# Side chains at the interface of a minibinder and Immunity protein 50

The target was Immunity protein 50 from Streptomyces.

Target sequence: MSWTALLDNPQVIDSIYRGSPPRLEGVNIHEVVLSREGPSLRVRFDLQEYPAQAPRKWQLQGFNTVQVQLHFGGLRSVEIDGFSVQPVGDIDISKDGMVEVVISSRETRIRAVADNVYVEKMNAYMDGP

Starting minibinder sequence: GLEELLAIAEFLKARAEPDLKPVLQSFIDNLKQAIGADLTRGEAEYAHEFFKATIDILIEFHLTEEDLQ

Modelled complex:
């Protein structure tokens, strides 16, 4: 079952990825923010897959990379194991009553439990060469 | 407020490509439900952030500067 089905706004992914939801393995994680407001955890990262049915204006601009910011709201717990923020990692989202996310890399593991998750920002850009 | 977001969503739906109209209608229906609900102040603030984020993404996907004039 796709992680996108767990989102409160899956249509922002499904409208451009359709039946091919992007995978969250090996993503370039730019930022993880823990905030008392909400409380919330926000994760900003680049997807490894570009949508086959990208928005027309993305196609016209020649963009090749999609960036996503996820917002995990109603945060109940956070565990951080490790001493550095890792740039490349896996994001594993699941739900058993509550939303759980595990962000893991070679040196860092972040586990959080939240009430909900939604896509807070989504845009494209040109990454390279 | 949420009513302002509803006005934006209706504007977008009127101009959207046929494939997007059902997506926007679903968003509009959810937004109307939230407007009619007895939300706490915190719940209302969260709902506004959520619906604002969602509509901003849909604008990014489906509108040009020309459409917004």
């Amino acid at each position: 079952m796709s992680w996108t089905a767990l989102l409160d706004n899956p249509q922002v992914i499904d409208s451009i990825y359709r039946g091919s939801p992007p995978r969250l393995e090996g993503v370039n994680i730019h930022e993880v923010v823990l905030s008392r407001e909400g409380p919330s955890l926000r994760v900003r990262f680049d997807l490894q897959e570009y949508p086959a049915q990208a928005p027309r204006k993305w196609q016209l601009q020649g963009f090749n990379t999609v960036q996503v910011q996820l917002h995990f709201g109603g945060l109940r717990s956070v565990e951080i194991d490790g001493f550095s923020v890792q740039p490349v990692g896996d994001i594993d989202i699941s739900k058993d009553g509550m939303v759980e996310v595990v962000i893991s890399s070679r040196e860092t593991r972040i586990r959080a439990v939240a009430d909900n998750v939604y896509v807070e920002k989504m845009n494209a850009y040109m990454d390279g060469p | 407020g949420l009513e302002e977001l509803l006005a934006i969503a209706e504007f977008l739906k009127a101009r959207a490509e046929p494939d997007l109209k059902p997506v926007l209608q679903s968003f509009i229906d959810n937004l109307k439900q939230a407007i009619g609900a007895d939300l706490t102040r915190g719940e209302a603030e969260y709902a506004h952030e959520f619906f604002k984020a969602t509509i901003d993404i849909l604008i990014e996907f489906h509108l040009t500067e020309e459409d917004l004039q």

All structures and effects on binding were computed predictions, not measurements.

## Helix 3 along the target's strands

Round 1 tested Y46L in binder helix 3, where the tyrosine lay against target N116 and Y118 and hydrogen-bonded to N116. The bottom line on Y46L was essentially unchanged predicted binding. The leucine made no lasting contact, while binder L20 came to rest on target S15. Either the tyrosine contributed little or the new contact offset its loss. The starting sequence remained the working design.

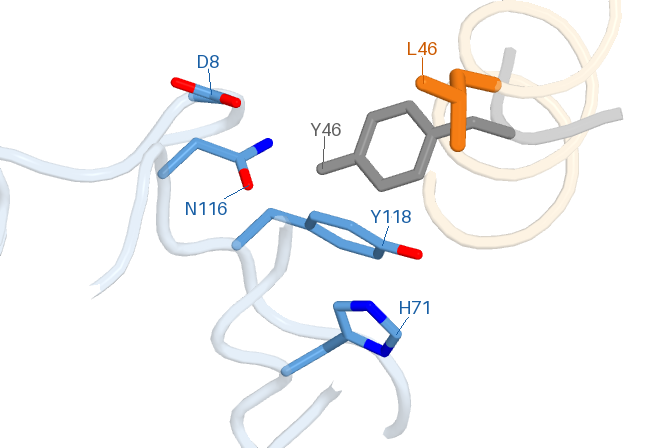
Y46L near target D8, H71, N116 and Y118, with the old side chain in gray, the new one in orange and target residues in blue. Throughout, dashed lines are the polar contacts of just the one model drawn; only those that persist from model to model count as bonds in the text.

Round 2 made A53S, at a helix 3 alanine that touched target E120. Given A53S, the variant was expected to bind about as well as the working design. Serine kept the same contact, suggesting that there was room for a hydroxyl but little to gain from one. A53 was retained.

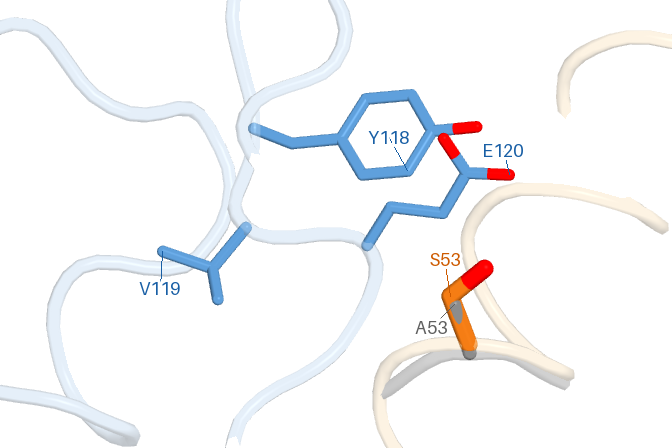
A53S beside target Y118, V119 and E120.

Round 3 introduced F61W near the end of helix 3, where the phenylalanine contacted target V12, I16, P55, W58 and M122. The predicted effect on the binder's hold was a tighter grip, and F61W entered the working design. Tryptophan gave up target V12, added V66, N123 and A124, and hydrogen-bonded to the M122 backbone. Binder H62 reached target S15 and I16, while binder E60 exchanged its salt bridge with target K57 for packing on W58. Unlike phenylalanine, tryptophan carries a polar group, which may have suited a site with accessible backbone.

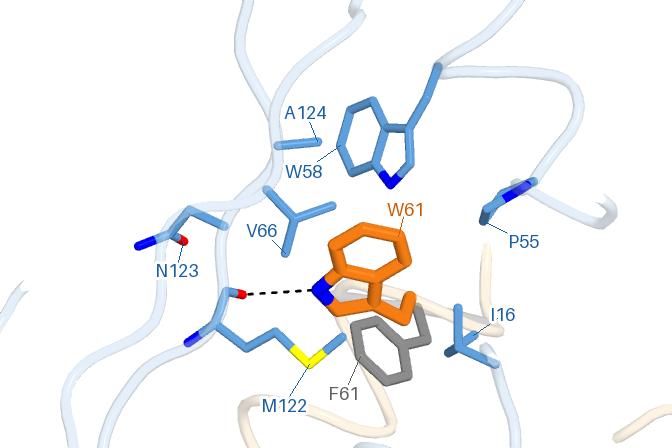
F61W among target I16, P55, W58, V66, M122, N123 and A124.

Round 4 tried A53E, again replacing the alanine that faced target E120. The bottom line was far poorer predicted binding, and A53 stayed. The glutamate hydrogen-bonded to target Y118 but brought its negative charge close to E120. Binder I57, E60 and W61 lost contact with target V119, W58 and V66, respectively, although contacts formed elsewhere with target Q11 and S15. Since small, neutral serine had been tolerated, charge repulsion was a likely cause, perhaps compounded by size.

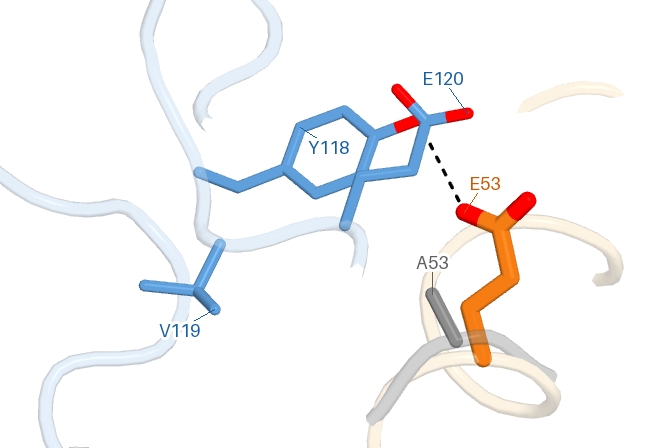
A53E beside target Y118, V119 and E120.

Round 5 examined I57L, at a helix 3 isoleucine nestled among target V12, V119, K121 and M122. Given I57L, the variant was expected to fall far short of the working design in binding, so I57 was kept. Leucine no longer reached target V119, binder W61 lost target P55 and V66, and binder E60 lost target W58. Leucine and isoleucine are equal in size but branch at different carbons, so the site apparently depended on shape as well as hydrophobicity.

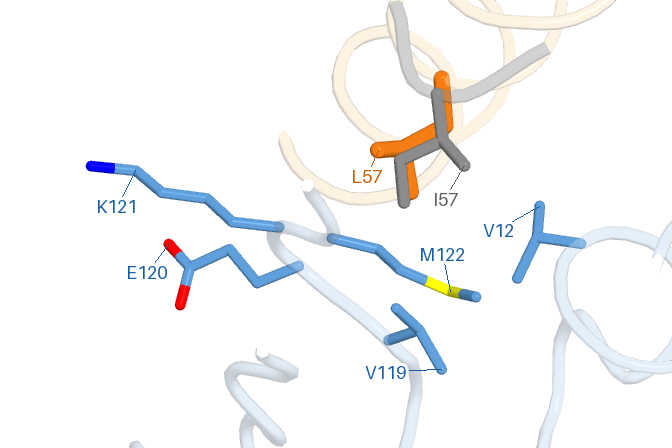
I57L among target V12, V119, E120, K121 and M122.

## The end of helix 3

Round 6 made W61N. The tryptophan had touched target I16, P55, W58, V66, M122, N123 and A124, with a hydrogen bond to the M122 backbone. The modelled hold on the target became much tighter, and W61N was carried forward. Asparagine kept the backbone bond and both packed against and hydrogen-bonded to target W58. Among other shifts, binder V23 gained target S15, and binder Y46 gained packing on target D8 and a hydrogen bond to N116. A compact polar residue may have let the whole helix seat better, even though it touched less of the target itself.

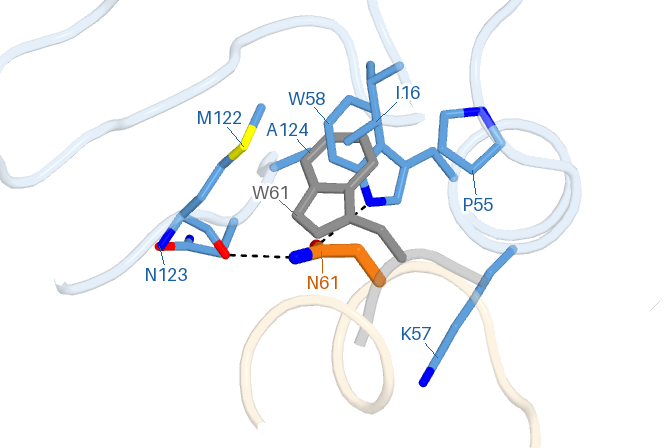
W61N among target I16, P55, K57, W58, M122, N123 and A124.

Round 7 tested H62D at the next binder position, where histidine hydrogen-bonded to target S15 and leaned on S15 and P55. The bottom line on H62D was poorer predicted binding, so H62 remained. Aspartate preserved the hydrogen bond but not the packing, and binder T54 stopped packing against target N9. The ring's surface probably mattered, though the new charge may also have carried a cost.

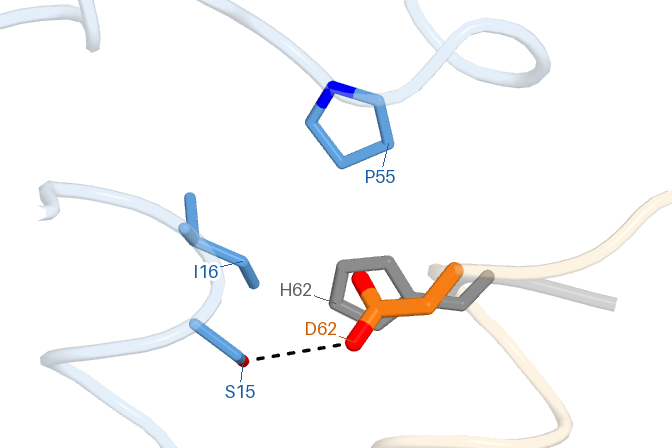
H62D near target S15, I16 and P55.

Round 8 introduced N61D, replacing the asparagine that hydrogen-bonded to target W58 and the M122 backbone. Given N61D, the variant was expected to roughly equal the working design in binding, and N61 was kept. Aspartate lay against target I16 and W58 with neither hydrogen bond. Those bonds alone therefore seemed unlikely to explain asparagine's advantage over the aromatic residues. Small size and polarity, which aspartate shares, fitted the results better.

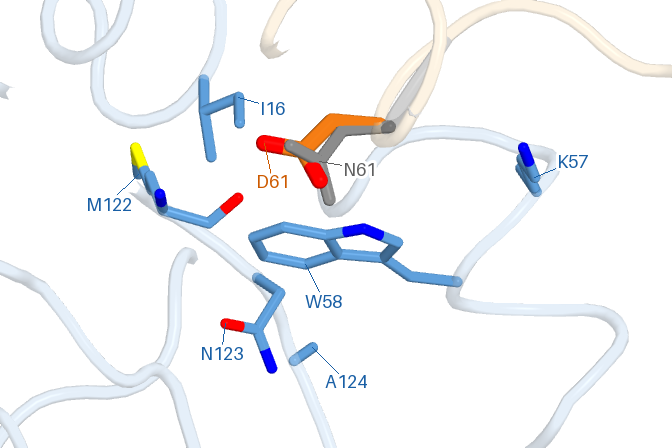
N61D among target I16, K57, W58, M122, N123 and A124.

## Positions across helices 2 and 3

Round 9 tried E49V in helix 3, where the glutamate only grazed target Y118. The predicted hold was neither tighter nor looser, and E49 stayed. Valine settled against the Y118 ring, but binder A53 lost its contact with target E120, so the gain and loss may have cancelled.

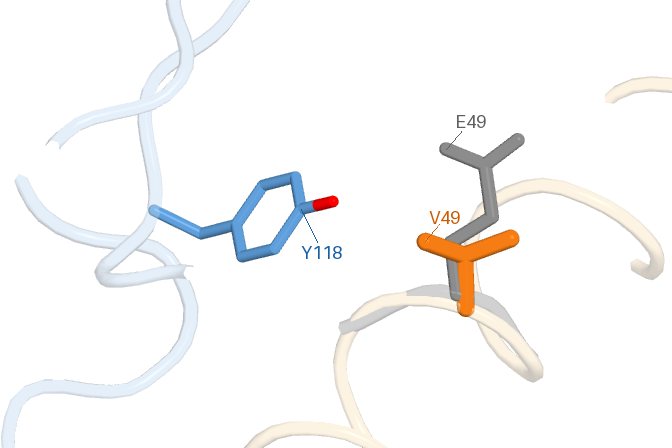
E49V next to target Y118.

Round 10 made N30Y in helix 2, at an asparagine in marginal contact with target Q11. The bottom line was that computed binding was largely unaffected, and N30 was retained. Tyrosine merely brushed target D8 and Q11, suggesting that the larger side chain found no surface to settle on.

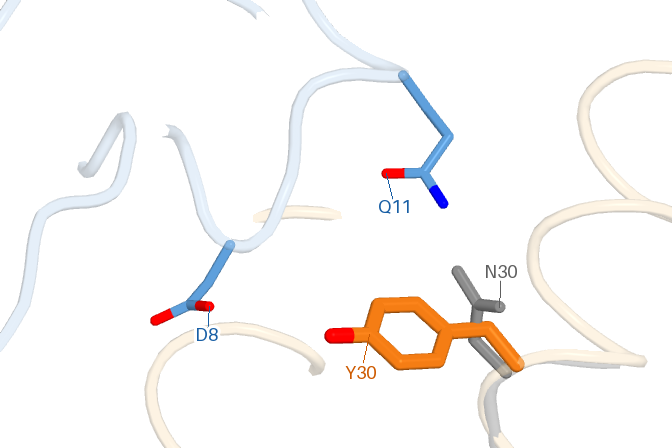
N30Y near target D8 and Q11.

Round 11 examined L58H, at a helix 3 leucine that scarcely reached target S15. Given L58H, the variant was expected to match the working design in binding, so L58 remained. Histidine found no stable partner. Binder D19 formed a salt bridge with target R18, and binder E60 and H62 gained target N123 and I16, respectively. However, H62 let go of target S15, and binder T54 lost its packing on target N9. These shifts may have balanced out.

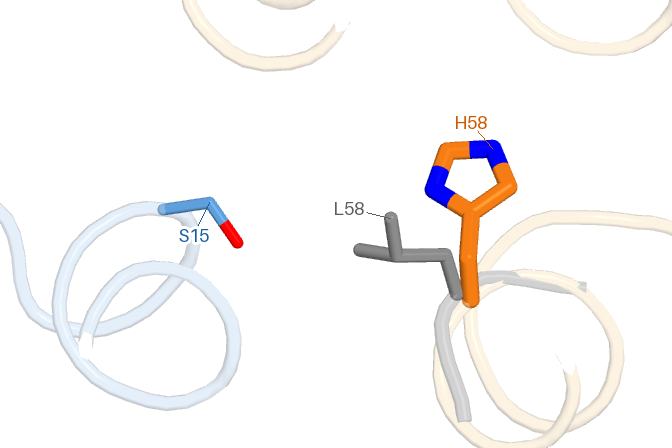
L58H near target S15.

Round 12 tested E60Q in helix 3, where the glutamate was linked to target K57 by a backbone hydrogen bond. The modelled grip on the target stayed about the same, and E60 was kept. Glutamine made the same bond, which apparently did not require a negative side chain.

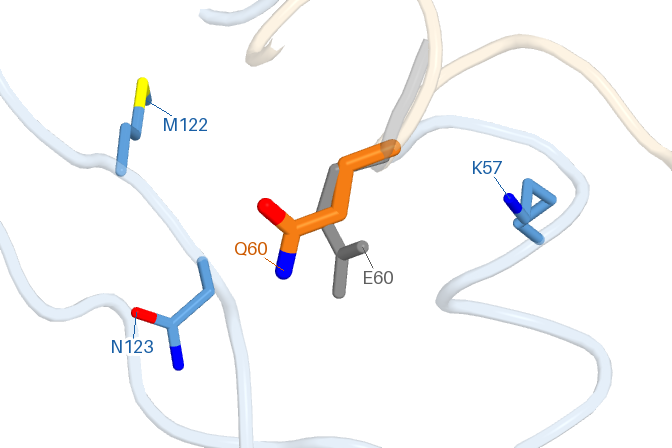
E60Q near target K57, M122 and N123.

## Helix 2 opposite target Q11

Round 13 introduced F27V, at a helix 2 phenylalanine that made only glancing contact with target Q11. The bottom line on F27V was improved predicted binding, and the mutation joined the working design. Valine packed against Q11, with no contact changes elsewhere. The smaller side chain may have fitted against the target's helix more readily than the bulky ring.

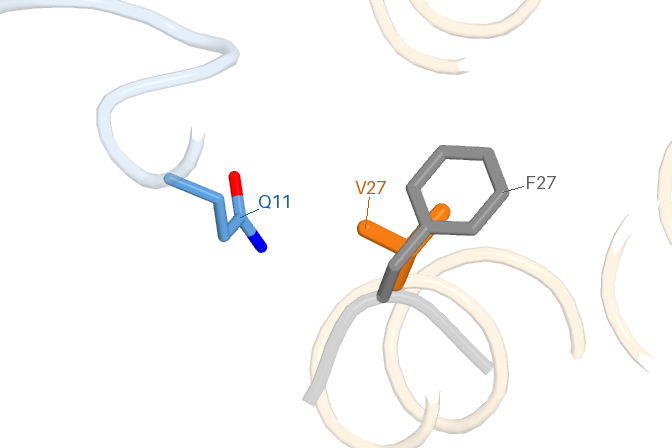
F27V next to target Q11.

Round 14 made S26Q at the neighboring binder serine, which hydrogen-bonded to target Q11. Given S26Q, the variant was expected to bind on a par with the working design, and S26 stayed. Glutamine kept a hydrogen bond to Q11 and added packing, a gain perhaps offset by the cost of ordering a longer, more flexible side chain.

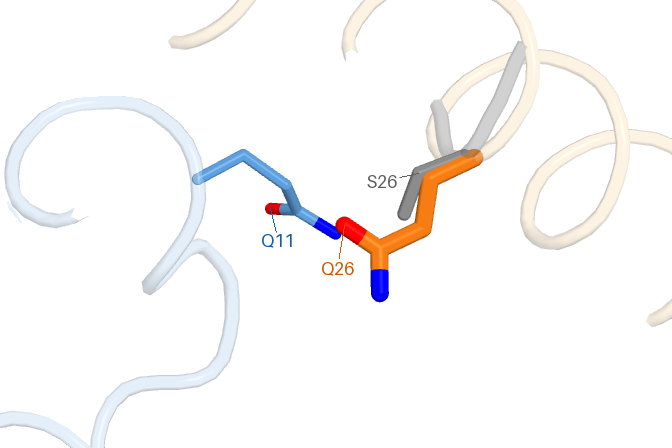
S26Q next to target Q11.

Round 15 tried V23G, at a helix 2 valine resting on target Q11 and S15. The predicted hold became looser, so V23 was retained. Glycine hardly reached Q11, and binder S26 lost its hydrogen bond to that residue. Other contacts came and went, including a new salt bridge from binder D19 to target R18. Removing the side chain probably cost useful packing, and glycine may also have made the helix less stable.

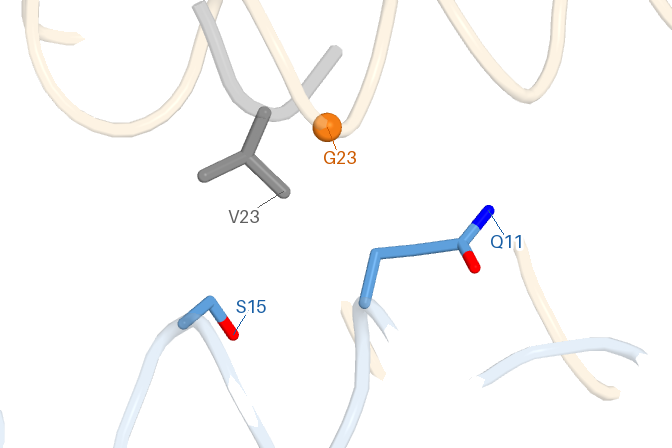
V23G beside target Q11 and S15.

## Around target R56 and K57, and early helix 2

Round 16 examined E60R, replacing the helix 3 glutamate that shared a backbone hydrogen bond with target K57. The bottom line was no clear change in predicted binding, and E60 remained. Arginine preserved the bond and also touched target N123. Negative, neutral and positive residues had fared alike here, suggesting that charge mattered little.

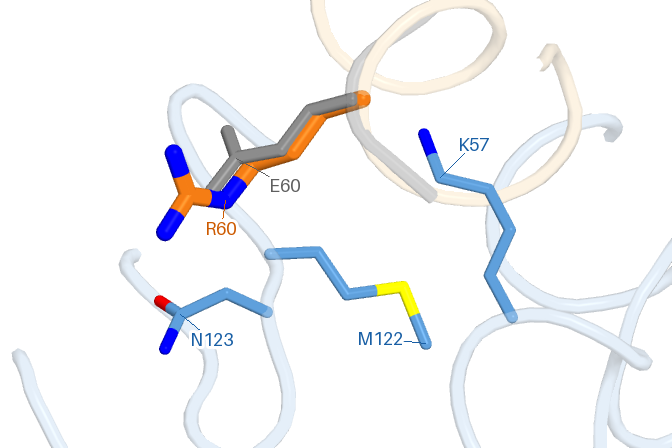
E60R near target K57, M122 and N123.

Round 17 tested P22E in helix 2, where the proline had no persistent contact with the target. Given P22E, the variant was expected to bind much like the working design, and P22 was kept. Glutamate found no partner either, probably because the position lay too far from the target.

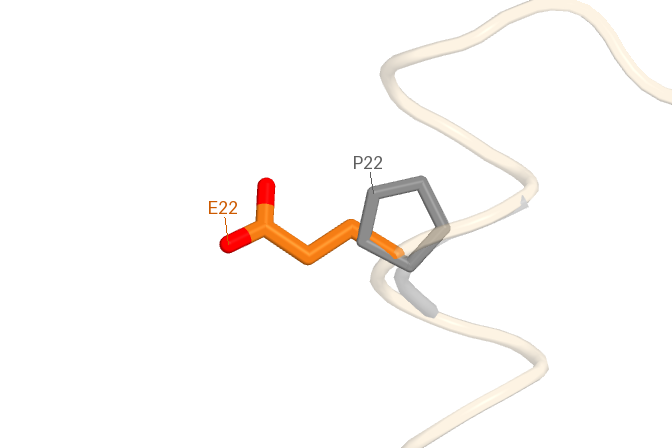
P22E, with no target residue close enough to be drawn.

Round 18 made E17K in a binder loop, where the glutamate lightly brushed target R56. The computed hold was neither tighter nor looser, and E17 stayed. Lysine made no consistent contact, and the tolerated charge reversal suggested that any attraction to R56 had been weak.

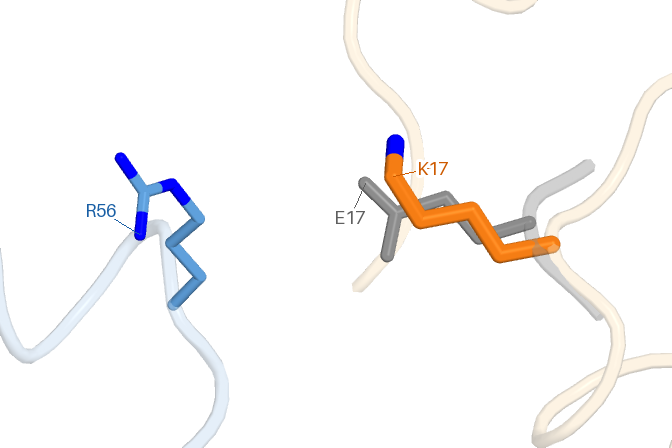
E17K near target R56.

## The interface as a whole

The best design overall carried F27V+F61N relative to the start. It was predicted to bind far better than the starting sequence, and its interface was modelled with confidence.

Final sequence: GLEELLAIAEFLKARAEPDLKPVLQSVIDNLKQAIGADLTRGEAEYAHEFFKATIDILIENHLTEEDLQ

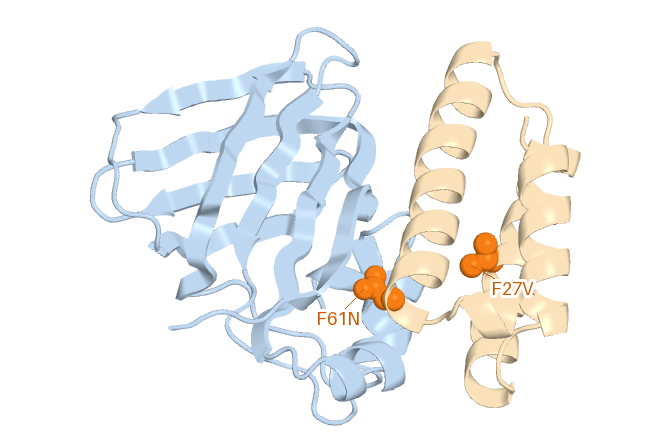
The final complex, with the target in pale blue, the binder in pale orange and the side chains changed by F27V+F61N as orange spheres.

On binder helix 3, the predictions favored isoleucine at 57, fitted among target V12, V119, K121 and M122, and a compact polar residue, asparagine or aspartate, at 61 beside target W58. They also favored histidine at 62 against target S15 and P55, and a small neutral residue at 53 opposite target E120. Binder F50, T54 and L63 contacted the target too, but were never varied.

On binder helix 2, the predictions favored valines at 23 and 27 against target Q11, with V23 also reaching target S15. Serine and glutamine served about equally at 26, both hydrogen-bonding to Q11. Binder positions 17, 22, 30, 46, 49, 58 and 60 tolerated the substitutions tried without a predicted gain.

The choices to avoid in the binder, according to the predictions, were above all glutamate at 53, leucine at 57 and phenylalanine or tryptophan at 61, followed by aspartate at 62, glycine at 23 and phenylalanine at 27.